# Fitting a nanobody to the helices of a RelE/ParE toxin

A tryptophan, with its broad two-ring side chain, stands out on a mostly helical face of the target, a RelE/ParE family toxin from a type II toxin-antitoxin system of Actinomycetes.

Target sequence: MSDRYDLLVARPARRALTQELPIKIAMAVWELLDGALRNDPYRVGKPLRDPFVGQWVARRSSYRVRYRIDEDKHAVVVLDVRARADAYHPRRA

Starting nanobody (VHH): DVQLVESGGGLVQPGGSLRLSCAASESILSVLFLAWYRQGPGEQRELVAVIADSGRADYADSVKGRFTISRDNAKNMVYLLMSNLRPEDTAVYYCNRAPGDPWGQGTQVTVSS

At the outset, binder L32 and F33 in the CDR1 loop and P99 in CDR3 rested against that tryptophan, target W30. The binder's CDR2 lay along target T18 and I23, and its framework residue L47 met target M27.

A script chose the substitutions, and each mutant was built from and compared with the current lead, initially the starting nanobody. All structures and binding effects here came from computation rather than measurement.

## 1. S30D

S30D in CDR1 was computed to be neutral. Serine and aspartate both merely grazed target R14, so the added negative charge produced no salt bridge. The substitution was not kept.

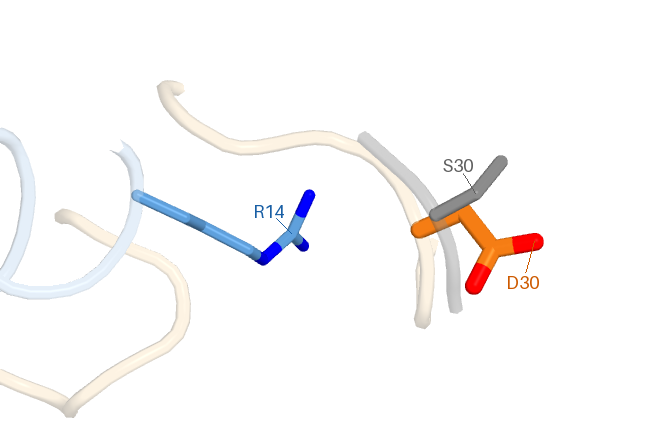
Binder S30D beside target R14, with the old side chain in gray, the new one in orange and the target residue in blue. Here and below, any dashes link polar atoms that lie close in one sampled model; the description keeps to bonds found in a majority of the models.

## 2. P99V

In CDR3, P99V made no appreciable computed difference. Proline had leaned on target W30 and E31, while valine leaned on W30 and D34. One small nonpolar side chain apparently served as well as the other, and proline stayed.

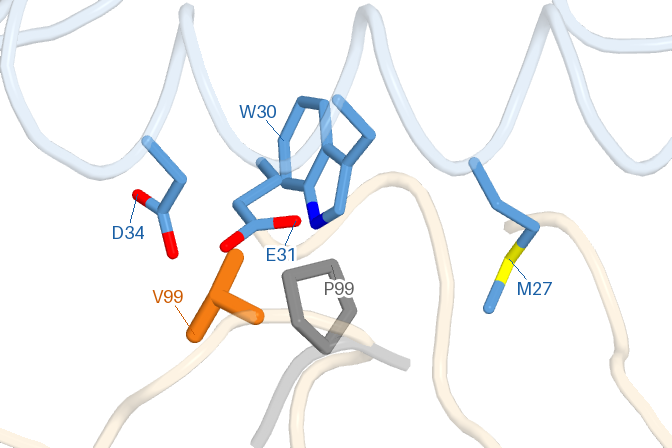
Binder P99V with target M27, W30, E31 and D34.

## 3. S30D, A52S and R56G

Combining S30D with A52S and R56G in CDR2 was computed to be unfavorable. Binder A52 had only brushed target T18, but binder R56 had hydrogen-bonded to the target backbone at T18 and L21, which glycine has no side chain to reach. That loss is a plausible cause, though it was not isolated and the mutant could not be placed reliably. The current lead stood.

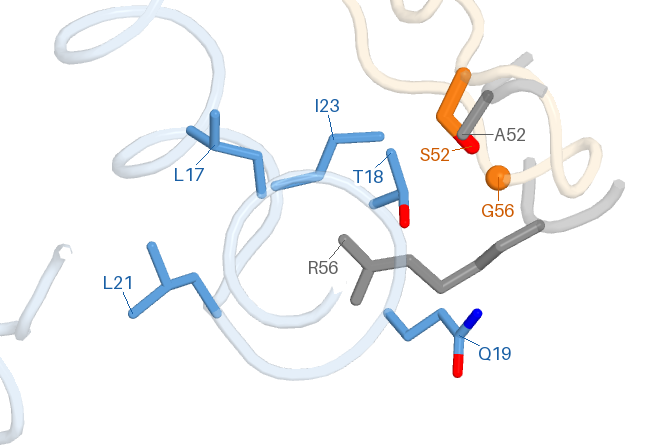
Binder R56G and A52S near target T18, Q19 and L21.

## 4. S30D, A98V and N99 in place of proline

S30D with A98V and P99N in CDR3 was computed to be favorable, and this mutant became the current lead. Valine settled against target M27 and W30, which alanine had scarcely reached. Asparagine exchanged proline's packing for a hydrogen bond to target D34. Since S30D alone had been neutral, the gain probably came from CDR3, but neither substitution there can be credited separately.

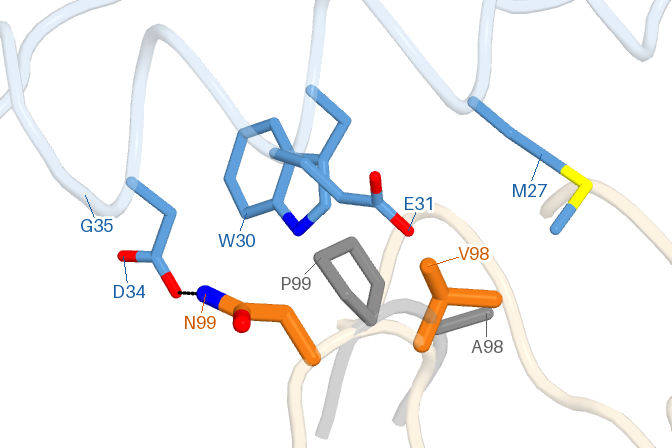
Binder P99N and A98V with target M27, W30, E31 and D34.

## 5. A52L

The computed effect of A52L was favorable, and it was carried forward. Alanine by now rested on target T18, whereas leucine spanned both T18 and I23. Binder F33 also gained contact with target M27. The longer nonpolar side chain likely filled spare room between CDR2 and the toxin.

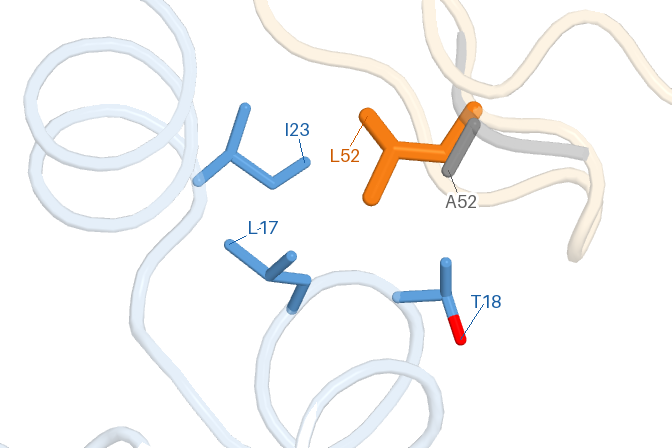
Binder A52L among target L17, T18 and I23.

## 6. R56Y

R56Y was computed to be strongly unfavorable and was discarded. Arginine had lain against target Q19 and I23 while bonding to the backbone of T18 and L21. No dependable model emerged for tyrosine, whose rigid ring and single hydroxyl probably could not replace a flexible side chain with several hydrogen-bond donors.

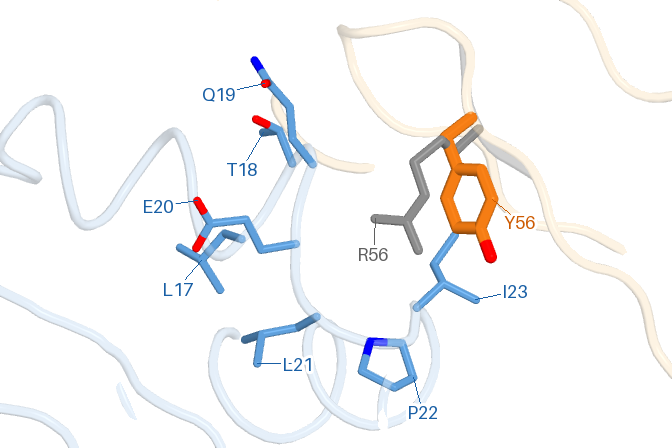
Binder R56Y alongside the target stretch from L17 to I23.

## 7. L52I

L52I came out about even in the computation, so leucine remained. Isoleucine covered the same target residues, T18 and I23, although a few contacts elsewhere dropped away. The position seemed to tolerate different branching in a nonpolar side chain of this size.

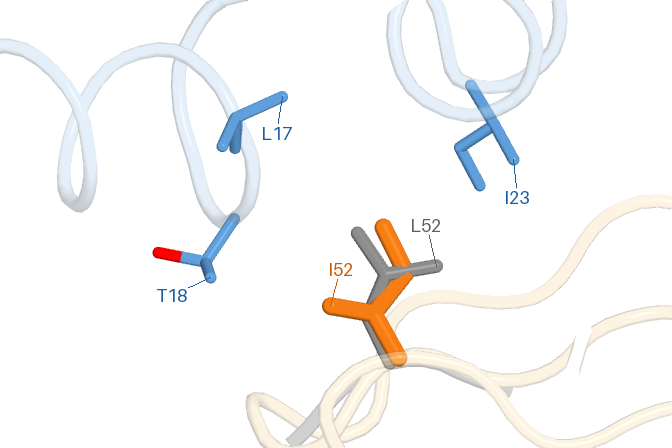
Binder L52I with target L17, T18 and I23.

## 8. L52K

At the same position, L52K was computed to be highly unfavorable and was dropped. Leucine's contacts with target T18 and I23 gave way to an uncertain binding arrangement. Lysine may have brought a charge into a largely nonpolar spot with nothing to compensate it.

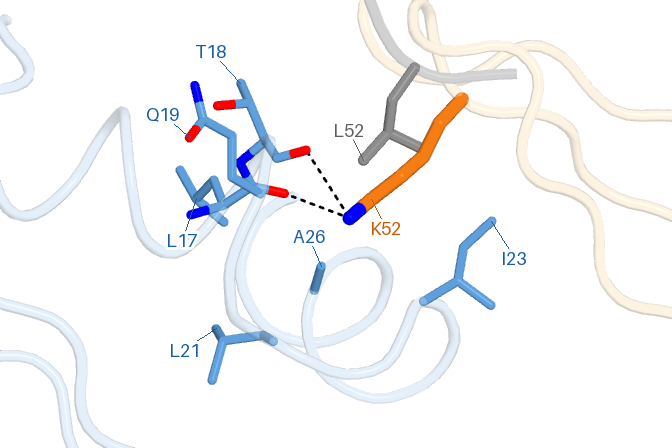
Binder L52K near target L17, T18, I23 and A26.

## 9. V98K

V98K in CDR3 was computed to be unfavorable, and valine stayed. Lysine preserved the packing against target M27 and W30 and the backbone hydrogen bond to W30, and even added a salt bridge to target E31. These contacts do not explain the result, though stripping water from a charged group can cost more than a salt bridge repays.

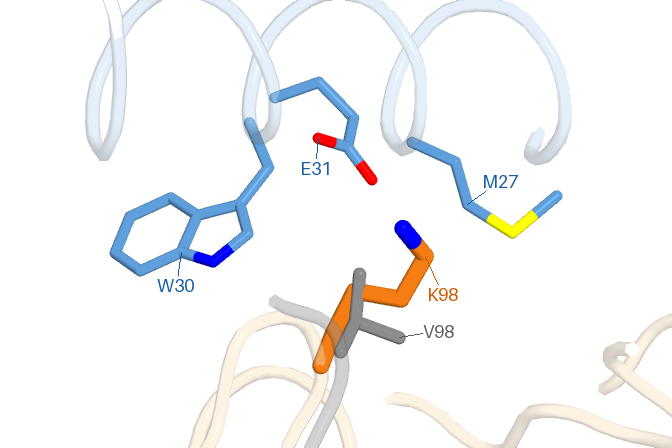
Binder V98K with target M27, W30 and E31.

## 10. D53A

D53A in CDR2 was computed to be favorable and joined the current lead. Aspartate's salt bridge to target R14 disappeared, and alanine only skimmed target R14 and T18. Meanwhile, binder R56 regained a hydrogen bond to the backbone of target Q19, lost with A52L. The smaller residue may have let the loop seat better.

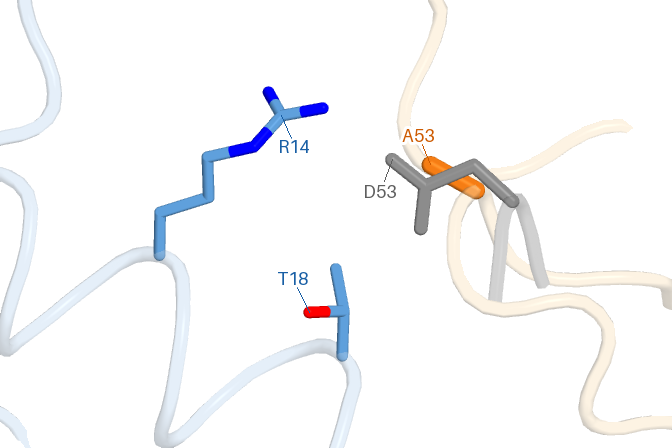
Binder D53A beside target R14 and T18.

## 11. L32A, S54N and R56G

Together, L32A in CDR1 and S54N and R56G in CDR2 were computed to be very unfavorable, and none was kept. Binder L32 had covered target R14 and W30, while binder S54 and R56 had both bonded to the target backbone. With no trustworthy model the cause remained open, but the result fitted the earlier setbacks on replacing R56.

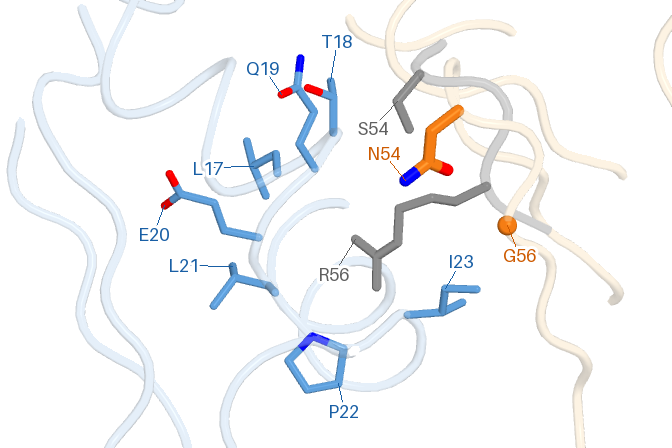
Binder R56G and S54N along target residues L17 to I23.

## 12. F33M, L52H and S54N

The mutant carrying F33M, L52H and S54N was computed to be strongly unfavorable and was set aside. Binder F33 had nestled among target L17, A26, M27 and W30, with binder L52 and S54 both on target T18. The new side chains could not be positioned with confidence. Disrupted nonpolar packing is a reasonable guess, without singling out any substitution.

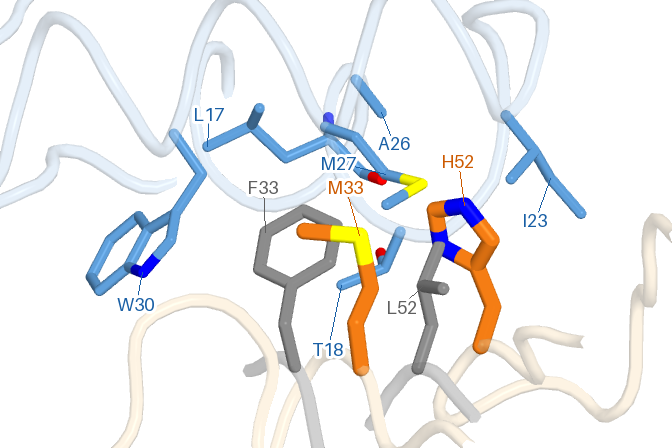
Binder F33M and L52H with target L17, T18, I23, A26, M27 and W30.

## 13. L52Q

L52Q had a large unfavorable computed effect, so leucine was retained. Glutamine still touched target I23 and bonded to the backbone of target L17, but stopped packing against T18. Binder R56 also lost its bonds to the target backbone at T18 and Q19. The new polar contact apparently came at its neighbor's expense.

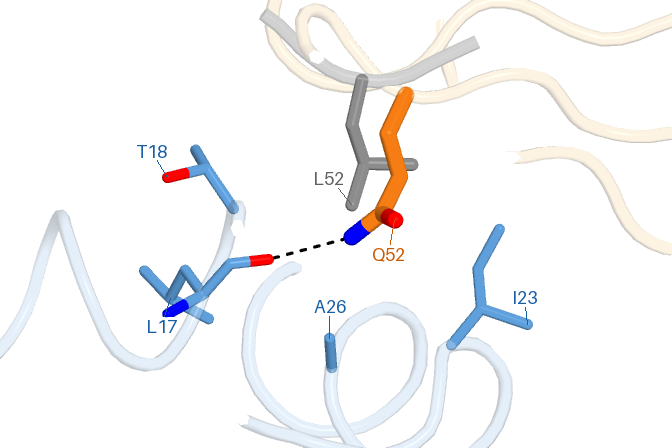
Binder L52Q among target L17, T18, I23 and A26.

## 14. D30E, S54L and V98F

One substitution in each CDR, D30E, S54L and V98F, gave a mutant computed to be unfavorable. Glutamate formed a salt bridge with target R14, leucine lay against target T18 and Q19, and phenylalanine extended to target E31. However, serine's bond to the T18 backbone vanished, as did the bond from binder N99 to target D34. Such losses may have outweighed the gains, and the current lead was unchanged.

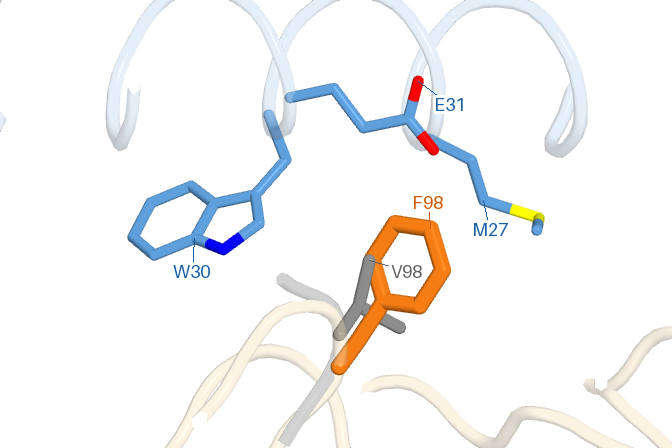
Binder V98F with target M27, W30 and E31.

## 15. F33W

F33W in CDR1 was computed to be highly unfavorable and was not adopted. Tryptophan still met target A26, M27 and W30 but lost L17. Binder V50 also parted from target M27, and binder N99 lost a hydrogen bond to target D34, suggesting that the larger ring shifted the interface.

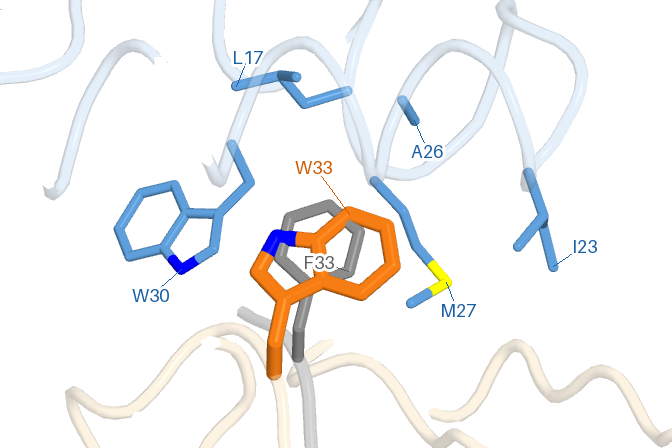
Binder F33W among target L17, I23, A26, M27 and W30.

## 16. F33L, V98W and N99Y

F33L, V98W and N99Y were jointly computed to be very unfavorable and were rejected. Binder F33 and V98 had shared target M27 and W30, while binder N99 had bonded to target D34. No reliable complex was predicted, so crowding from two new aromatics and loss of the phenyl ring were only possible explanations.

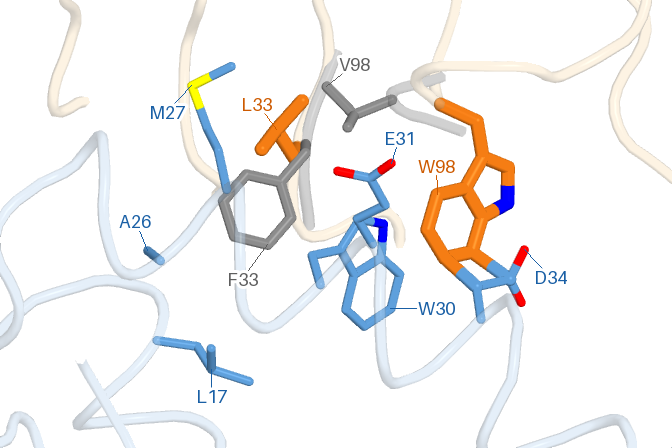
Binder V98W and F33L near target L17, M27, W30 and E31.

## The resulting nanobody

Mutant 10 was the best overall, carrying S30D, A52L, D53A, A98V and P99N. It was computed to be far more favorable than the start, with a confidently modelled interface.

Final sequence: DVQLVESGGGLVQPGGSLRLSCAASESILDVLFLAWYRQGPGEQRELVAVILASGRADYADSVKGRFTISRDNAKNMVYLLMSNLRPEDTAVYYCNRVNGDPWGQGTQVTVSS

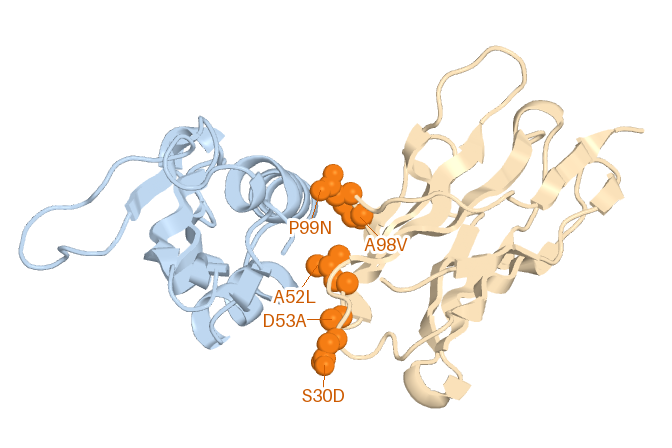
The final complex, with the target in pale blue, the binder in pale orange and side chains that differ from the start as orange spheres.

## What this target wants from a binder

The predictions favor well-fitted nonpolar side chains at the center: phenylalanine at binder position 33 against target L17, A26, M27 and W30, and leucine or isoleucine at 52 against target T18 and I23. Around these, they favor hydrogen-bond donors facing the target backbone, especially binder R56, accompanied by S54. In CDR3 they favor V98 and N99, introduced together, to meet target M27, W30 and D34.

They argue against lysine or glutamine at binder position 52, tryptophan at 33 and replacing R56. Salt bridges were a poor guide to predicted binding: alanine was preferred to aspartate at binder position 53, and valine to lysine at 98, even though each charged residue had a partner on the toxin.